# Replacements in a minibinder for a Lewinella sorting domain protein

The starting design is a 71-residue minibinder with three helices. Its target is a T9SS type A sorting domain-containing protein from Lewinella sp. W8, possibly just one domain of it. Every structure and outcome here is computed, with nothing measured.

Target sequence: MTVREGVAANGSAGSLNLNFGDLAITEAINGLEQNTPNPVAETTRIAYTLAAAGQVTLNVQDIQGRTVLVRELEGAAGRNVIELNVSELGGAAGVLSYTITAGDFTATKKMVVVR

Starting design: DSRAAFAAAWANANIMTEEDFNWEEMSIEEIRRVIRMLDRMIADTEYKEFKRGKRNLRKIFRRQLKLKLAQ

Here is the predicted structure of the unmutated complex.
């Protein structure tokens, strides 16, 4: 059994530990965490995890799907953290979504911006 | 009716729960401010499908307000 086929991936970042008898396997898997703090008034942190280093796009959208912020980043294998200031959102507030894209990996979560 | 189908898909996708928020760091006034913001957003929303998600969030924040006031 391969880890990818026998294990359902969730949206959580981190390492996957599997024990098959005396075999332990630790490997970073792609994931996106909920921003902290949420709701956000000034700044928040968005953490994501990559199985492999590469180019990352952060896209923040309003409820109509209109992009309010795009950031291009380089991500390391393992856990990465983005600091986001709500001033970068051009006055957008309420329920927004943020999407991380890295190669074939994409994940989306929602956040509440107070203003 | 494609409008209704879109709204239902949006309402069911990425539903937020109480675990998605950092309650320990929120003051009572901050929670009240979020509730007032949600009240305005609900009042301004024409389509019922988009209101449901906002009402769910308001319920979560009202519950947490009650818990904080009981402290």
């Amino acid at each position: 059994m391969t880890v990818r086929e026998g294990v359902a991936a969730n949206g959580s970042a981190g390492s996957l530990n599997l024990n098959f008898g005396d075999l332990a396997i630790t490997e970073a898997i792609n994931g996106l965490e909920q921003n902290t703090p949420n709701p956000v008034a000034e700044t928040t942190r968005i953490a994501y995890t990559l199985a492999a280093a590469g180019q990352v796009t952060l896209n923040v959208q309003d409820i109509q799907g209109r992009t309010v912020l795009v950031r291009e980043l380089e991500g390391a294998a393992g856990r990465n953290v983005i600091e986001l200031n709500v001033s970068e959102l051009g006055g957008a507030a309420g329920v927004l979504s943020y999407t991380i894209t890295a190669g074939d990996f994409t994940a989306t979560k929602k956040m509440v911006v107070v203003r | 009716d494609s409008r209704a189908a879109f709204a239902a898909a949006w309402a069911n996708a990425n539903i937020m729960t109480e675990e998605d928020f950092n309650w320990e760091e929120m003051s009572i006034e901050e929670i009240r401010r979020v509730i007032r913001m949600l009240d305005r957003m609900i009042a301004d929303t024409e389509y019922k499908e988009f209101k449901r998600g906002k009402r769910n969030l308001r319920k979560i924040f009202r519950r947490q307000l009650k818990l904080k006031l009981a402290q």

The binder's first helix sets Trp10 against target Ile63 and Lys110. In the following loop, binder Met16 and Phe21 meet target Val112, while Asp20 and Asn22 hydrogen-bond to target Asn38. The second helix lays Arg33, Met37 and Met41 along the target's Gly94 and Val114, and the third brings Phe61 to target Pro39.

Each variant is made from, and compared with, the best design so far, called the current lead. All replacements are in the binder.

## p.Ala13Arg

Q: Loop residue Ala13 makes a backbone hydrogen bond to target Lys110. Does p.Ala13Arg help or hurt?

A: It is predicted to help, and the variant becomes the current lead. Arginine keeps the same bond and adds no target contact, so the contacts leave the gain unexplained.

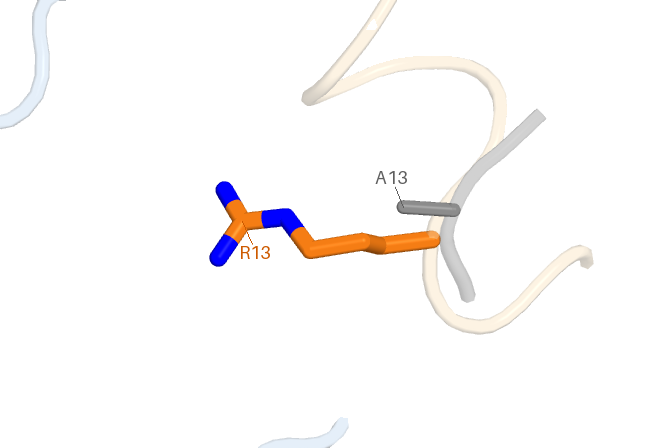
Close-up of p.Ala13Arg, with the old side chain gray and the new one orange; target residues, blue in these close-ups, are too distant to appear here. Each close-up shows one of several predicted models, with close polar atoms joined by dashes; some don't hold up in repeat predictions, and the text doesn't count them.

## p.Met26Gly/p.Lys54Arg

Q: Loop residue Met26 rests on target Pro39, and Lys54, in the third helix, grazes target Ile63. Does p.Met26Gly/p.Lys54Arg reduce affinity?

A: Yes, predicted affinity falls sharply. Gly26 has no stable contact, while Arg54 still only grazes Ile63. The binder shifts, its Phe21 leaves Pro39, and its Asn14 loses a hydrogen bond to target Thr108. Uncovering the proline may be costly, but neither replacement is tested alone.

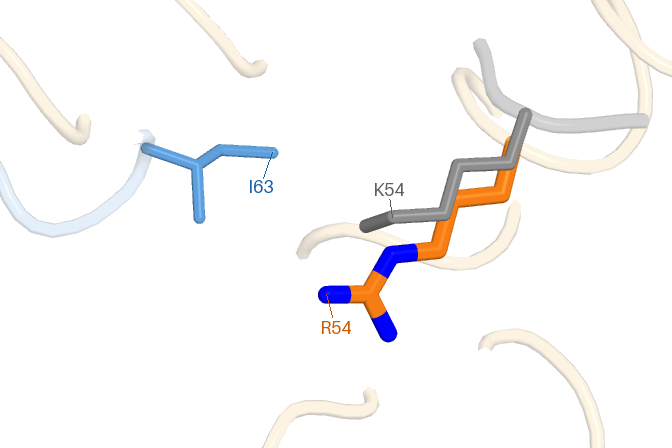
The p.Lys54Arg replacement beside target Ile63.

## p.Phe6Leu

Q: Phe6, in the first helix, lightly brushes target Ile63 and Gln64. True or false: with p.Phe6Leu, the binder no longer binds as well as the current lead.

A: True; it is predicted to bind far less well. Leucine makes no lasting target contact, although binder Asn14 gains a backbone hydrogen bond to target Lys110. The aromatic ring may supply reach or support for its helix that leucine cannot.

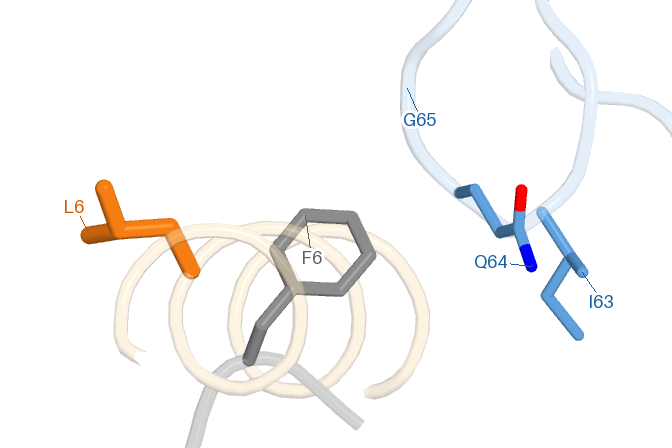
The p.Phe6Leu replacement with target Ile63, Gln64 and Gly65.

## p.Phe21Met

Q: Loop residue Phe21 sits against target Asn38, Pro39 and Val112. True or false: p.Phe21Met would cost the binder some binding.

A: True, some predicted binding is lost. Methionine touches the same residues, so the contacts alone give no reason. A rigid, flat ring may fill this spot better than a flexible chain.

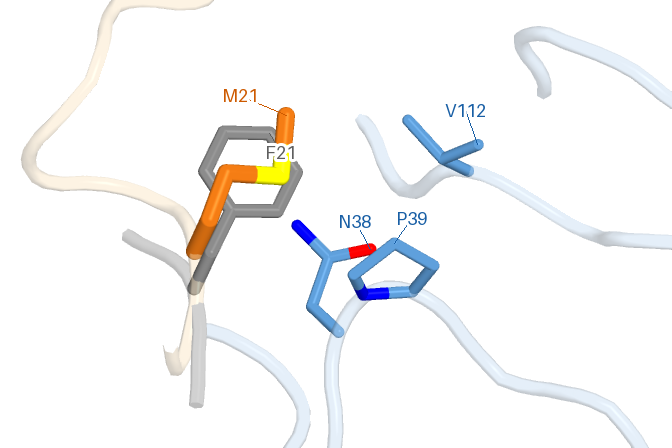
The p.Phe21Met replacement with target Asn38, Pro39 and Val112.

## p.Leu57Phe

Q: Leu57, in the third helix, only just reaches target Val95 and Val112. Does binding survive p.Leu57Phe intact?

A: No, predicted binding weakens greatly, and the binder cannot be placed reliably on the target. The bulkier ring may crowd the valines or the binder's own core.

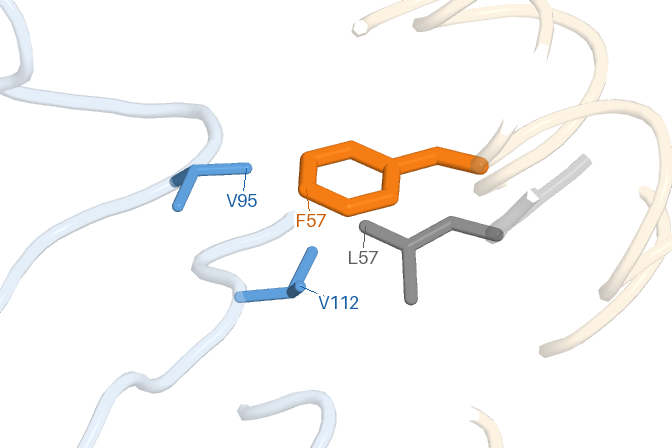
The p.Leu57Phe replacement with target Val95 and Val112.

## p.Arg33Met

Q: In the current lead, second-helix Arg33 lies against target Val114 and Arg115 and hydrogen-bonds to the latter's backbone. Does p.Arg33Met help or hurt?

A: It hurts badly in the prediction, leaving the binding position uncertain. Methionine offers a long nonpolar chain but cannot donate arginine's hydrogen bond, which may explain the loss.

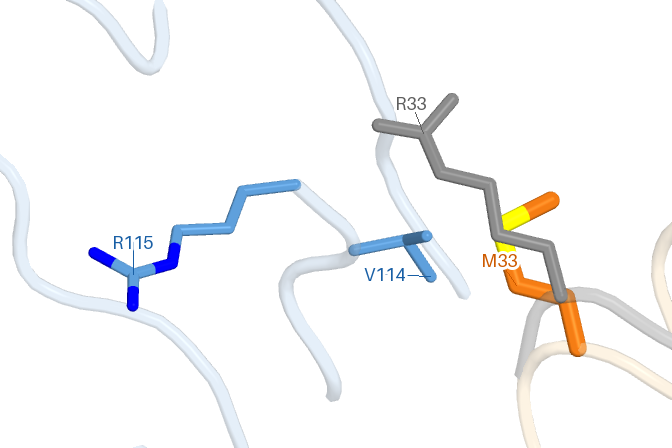
The p.Arg33Met replacement with target Val114 and Arg115.

## p.Ala11Glu/p.Arg33Leu

Q: First-helix Ala11 skims target Lys110, while Arg33 engages target Val114 and Arg115. Does p.Ala11Glu/p.Arg33Leu reduce affinity?

A: Yes, computed affinity drops steeply, and no trustworthy arrangement emerges. Leucine, like methionine, lacks arginine's polar tip, which could account for this. The effect of Glu11 cannot be separated out.

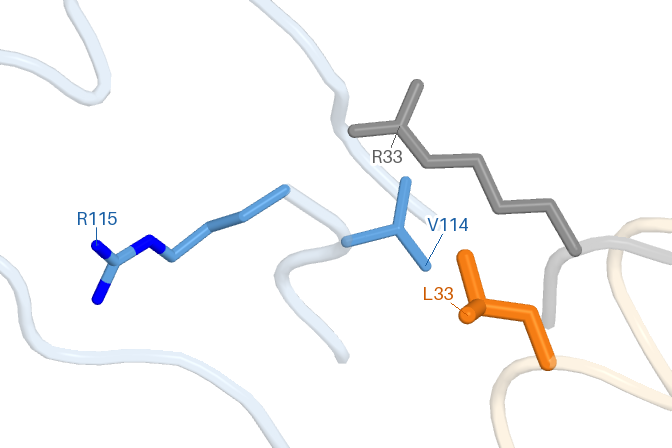
The p.Arg33Leu replacement with target Val114 and Arg115.

## p.Met16Ala

Q: Loop residue Met16 leans on Lys110 and Val112 in a target strand. True or false: with p.Met16Ala, the binder no longer matches the current lead.

A: True; it is expected to bind much less well, and its placement becomes unreliable. Alanine is probably too short to cover the valine and the lysine's nonpolar stem.

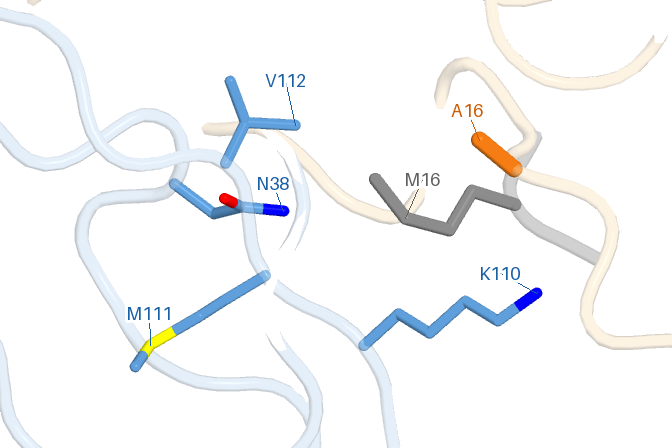
The p.Met16Ala variant laid onto the earlier design's pose, with target Asn38, Lys110, Met111 and Val112.

## p.Met37Ile

Q: From the second helix, Met37 contacts target Gly94, Val113 and Val114. True or false: p.Met37Ile would cost the binder some binding.

A: True, the predicted loss is large, with no dependable model of the complex. Isoleucine is also hydrophobic, but it is shorter and branches near the backbone, so it probably cannot stretch across this patch.

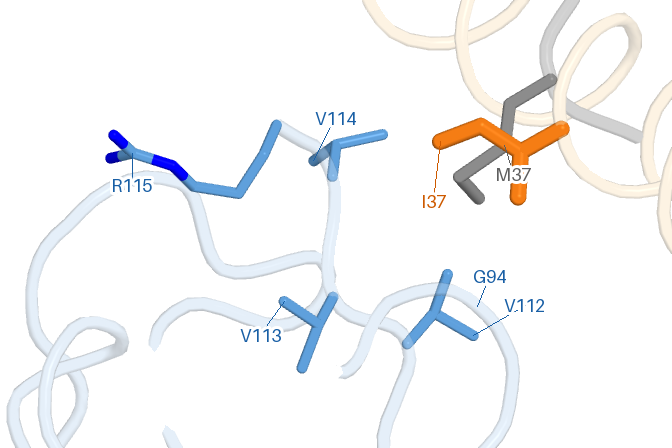
The p.Met37Ile replacement with target Gly94 and Val112 through Arg115.

## p.Val34Leu

Q: Val34, also in the second helix, nestles against target Pro39 and Val114. Does binding survive p.Val34Leu intact?

A: No, modelled binding is much weaker, and where the binder sits is unclear. The space may be too tight for leucine's extra carbon.

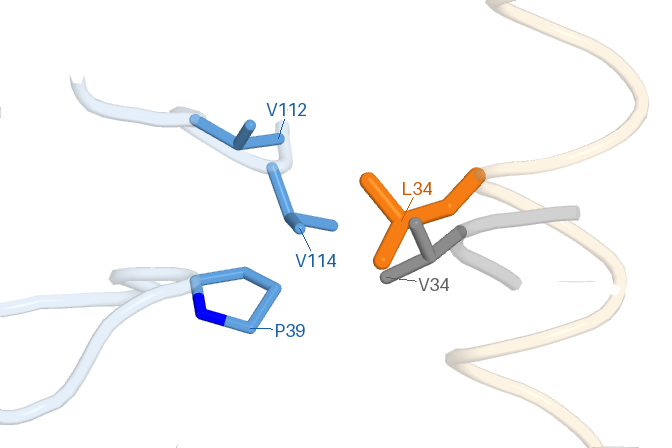
The p.Val34Leu replacement with target Pro39, Val112 and Val114.

## p.Gly53Glu

Q: Gly53, in the third helix, has no consistent target contact. Does p.Gly53Glu help or hurt?

A: It is predicted to help greatly, and this variant, retaining Arg13, becomes the current lead. Glutamate forms a salt bridge with target Lys110 and rests on target Val95. Binder Phe6, Trp10 and Met16 gain contacts with target Gly65, Leu96 and Val95, respectively. Charge pairing probably contributes, and replacing flexible glycine may also steady the helix.

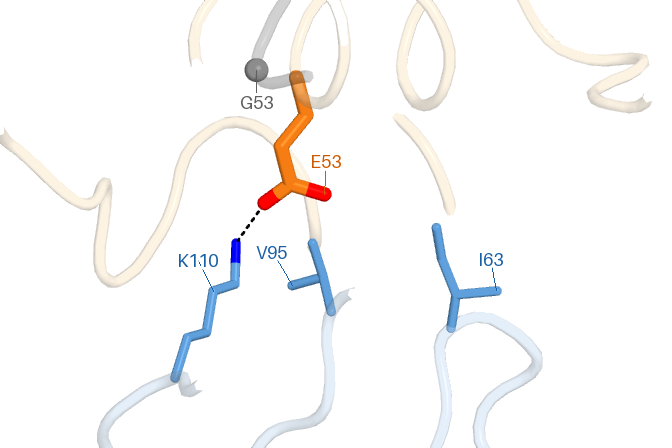
The p.Gly53Glu replacement with target Ile63, Val95 and Lys110.

## p.Phe6Tyr

Q: Binder Phe6 now lies against the target loop at Gln64 and Gly65. Does p.Phe6Tyr reduce affinity?

A: No, predicted affinity stays about the same, and the current lead keeps Phe6. Tyrosine still touches Gln64 and hydrogen-bonds to the backbone of target Ile63 and Gly65, while binder Glu53 leaves target Val95. Alongside the leucine result, this suggests the ring matters more than added hydrogen bonds.

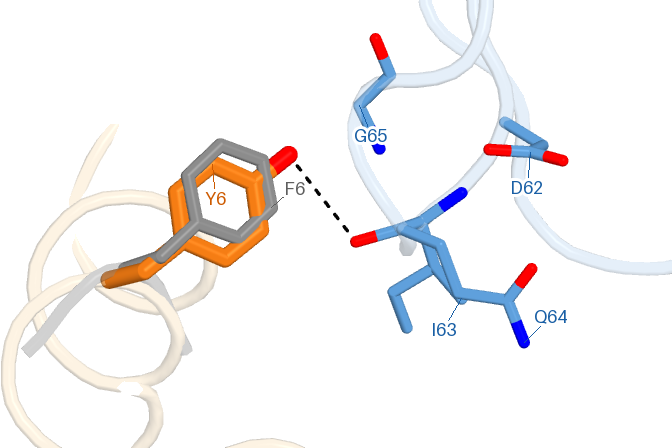
The p.Phe6Tyr replacement with target Asp62 through Gly65.

## p.Met37Ile/p.Phe50Ile

Q: Met37 spans target Gly94, Val113 and Val114, and third-helix Phe50 rests on target Ile63. True or false: with p.Met37Ile/p.Phe50Ile, the binder no longer binds as well as the current lead.

A: True, predicted binding is far weaker. Ile50 still meets Ile63, but Ile37 reaches only Val114. Binder Arg33 loses its bond to target Arg115, and binder Val34 leaves Val114. At target Val95, binder Lys54 gains contact as Glu53 loses it. Ile37 is the likelier cause, given its earlier result alone, though Ile50 may contribute.

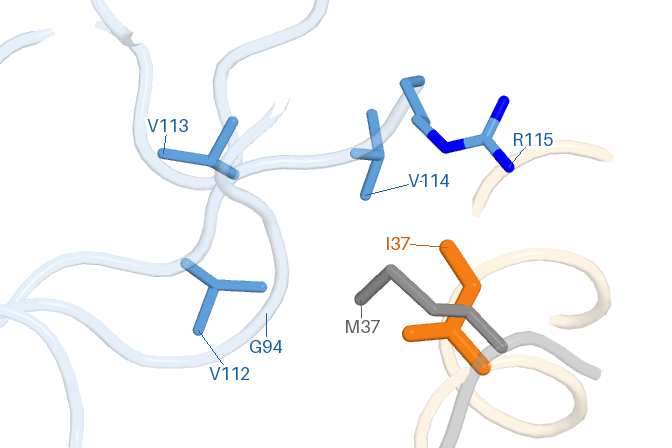
The p.Met37Ile replacement in this paired variant, with target Gly94 and Val112 through Arg115.

## p.Met37Asp

Q: Binder Met37 covers the nonpolar patch of target Gly94, Val113 and Val114. True or false: p.Met37Asp would cost the binder some binding.

A: True, computed binding declines. Aspartate merely brushes target Val114 and Arg115. Binder Arg33 loses its hold on both, and binder Met16 leaves target Val95. Like isoleucine, aspartate probably lacks the reach; the contacts do not explain why its penalty is milder.

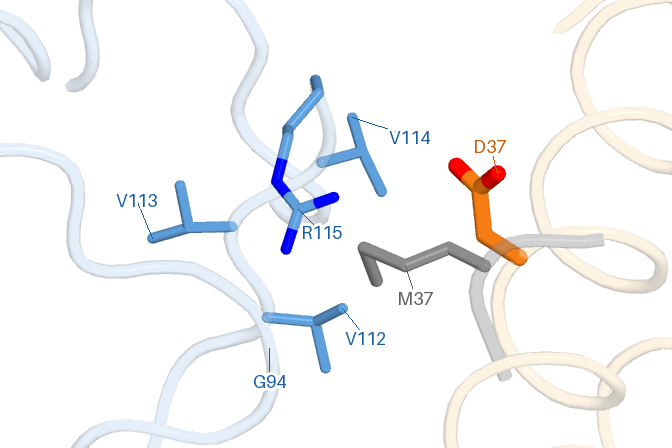
The p.Met37Asp replacement with target Gly94 and Val112 through Arg115.

## p.Glu25Asp

Q: Loop residue Glu25 makes glancing contact with target Pro37. Does binding survive p.Glu25Asp intact?

A: Yes, predicted binding is essentially intact, and the current lead stands. The shorter aspartate keeps the charge but has no regular target contact, suggesting that touching Pro37 from here adds little.

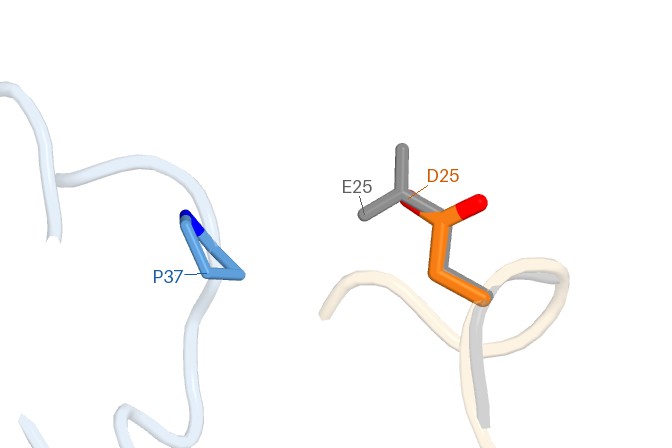
The p.Glu25Asp replacement beside target Pro37.

## p.Trp10Gln

Q: First-helix Trp10 now contacts target Asp62, Ile63, Val95, Leu96, Ser97 and Lys110, with a backbone hydrogen bond to the last. Does p.Trp10Gln help or hurt?

A: It is predicted to hurt. Glutamine finds no stable contact, binder Phe6 leaves target Gln64 and Gly65, and binder Arg13 loses its bond to Lys110. The broad indole ring probably anchors this end of the binder.

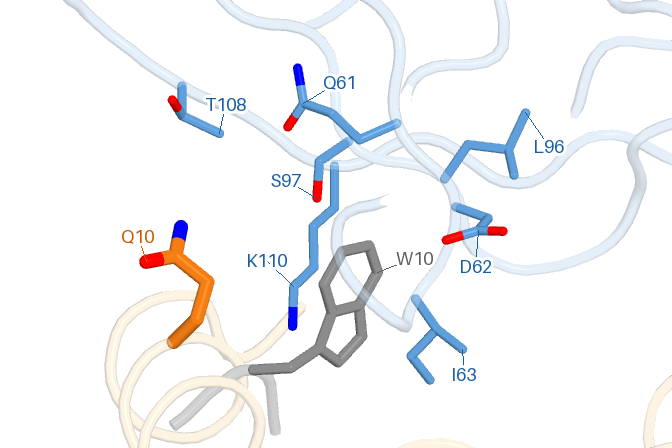
The p.Trp10Gln replacement with target Gln61 through Ile63, Leu96, Ser97, Thr108 and Lys110.

## p.Trp10Leu

Q: Binder Trp10 bridges the target's Ile63 loop and the strands bearing Leu96 and Lys110. Does p.Trp10Leu reduce affinity?

A: Yes, expected affinity falls. Leucine holds no lasting contact either. Binder Phe6 again leaves its target loop and Asn14 leaves target Thr108, although Glu53 settles against Lys110. Hydrophobicity alone seems insufficient without tryptophan's size and shape.

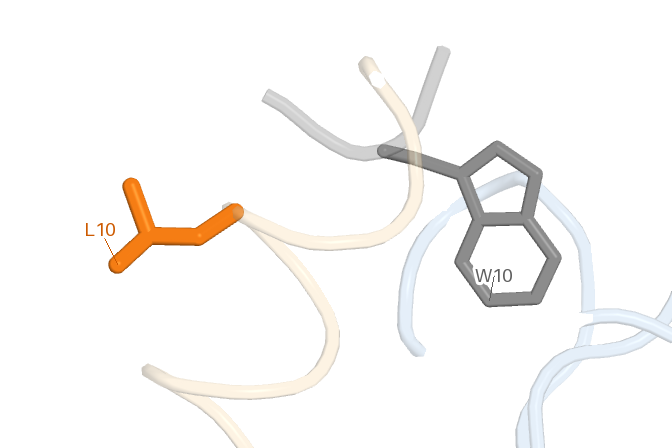
The p.Trp10Leu replacement, with the old binder laid onto the new pose and no target residue near enough to draw.

## p.Phe50Leu/p.Lys54Phe

Q: In the third helix, Phe50 rests on target Ile63, which Lys54 only grazes. True or false: with p.Phe50Leu/p.Lys54Phe, the binder no longer binds as well as the current lead.

A: False; it is predicted to bind better and becomes the current lead. Leu50 only skims Ile63, while Phe54 sits against both Ile63 and target Val95. Binder Met41 gains contact with Val95 as Met16 and Glu53 lose it. A ring at 54 may cover this nonpolar pair better, but neither replacement can be credited alone.

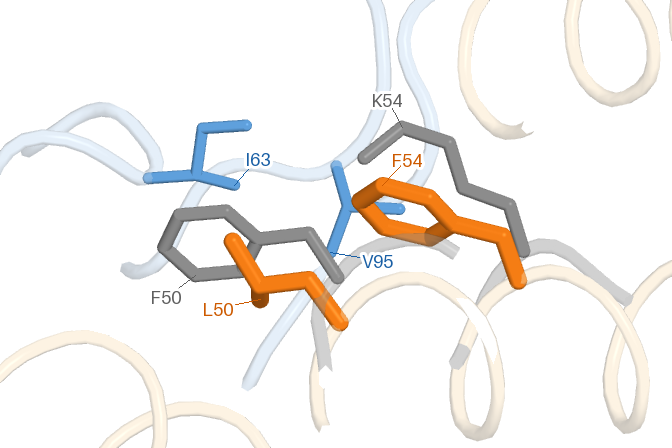
The p.Phe50Leu/p.Lys54Phe replacements with target Ile63 and Val95.

## The final design

The best design overall carries p.Ala13Arg/p.Phe50Leu/p.Gly53Glu/p.Lys54Phe. It is predicted to bind far better than the starting design, with a confidently modelled interface.

Final sequence: DSRAAFAAAWANRNIMTEEDFNWEEMSIEEIRRVIRMLDRMIADTEYKELKREFRNLRKIFRRQLKLKLAQ

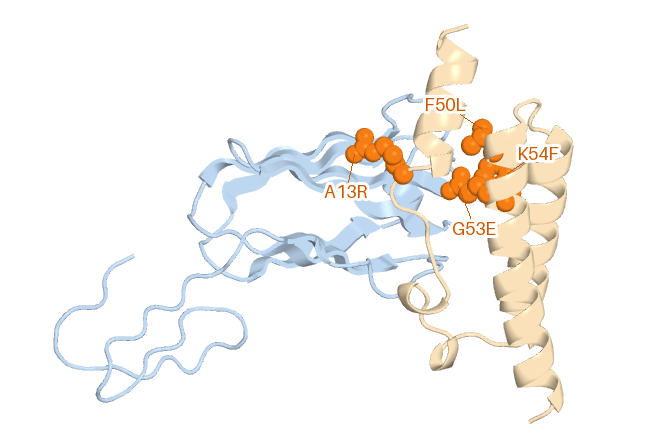
The whole final complex, with the target pale blue, the binder pale orange and side chains that differ from the start as orange spheres.

## What this target wants

The predictions favor broad nonpolar coverage of target Ile63, Val95, Pro39, Val112 and Val114, plus a partner for the charge on target Lys110. On the binder, that means tryptophan at 10, aromatic rings at 6 and 21, long methionines at 16 and 37, and glutamate at 53. They also favor Leu50 and Phe54 as a pair, and arginine at 13 and 33, although Arg33's hydrogen bond is absent from the final model. Binder Asp20 and Asn22 still hydrogen-bond to target Asn38, but no variant tests them.

The predictions argue against shortening binder side chains at 10, 16 or 37, giving up the rings at 6 or 21, making 33 nonpolar, or enlarging Val34 or Leu57. Stripping Met26 is suspect too, though tested only in a pair. Even among hydrophobic side chains, this surface appears selective about length and shape.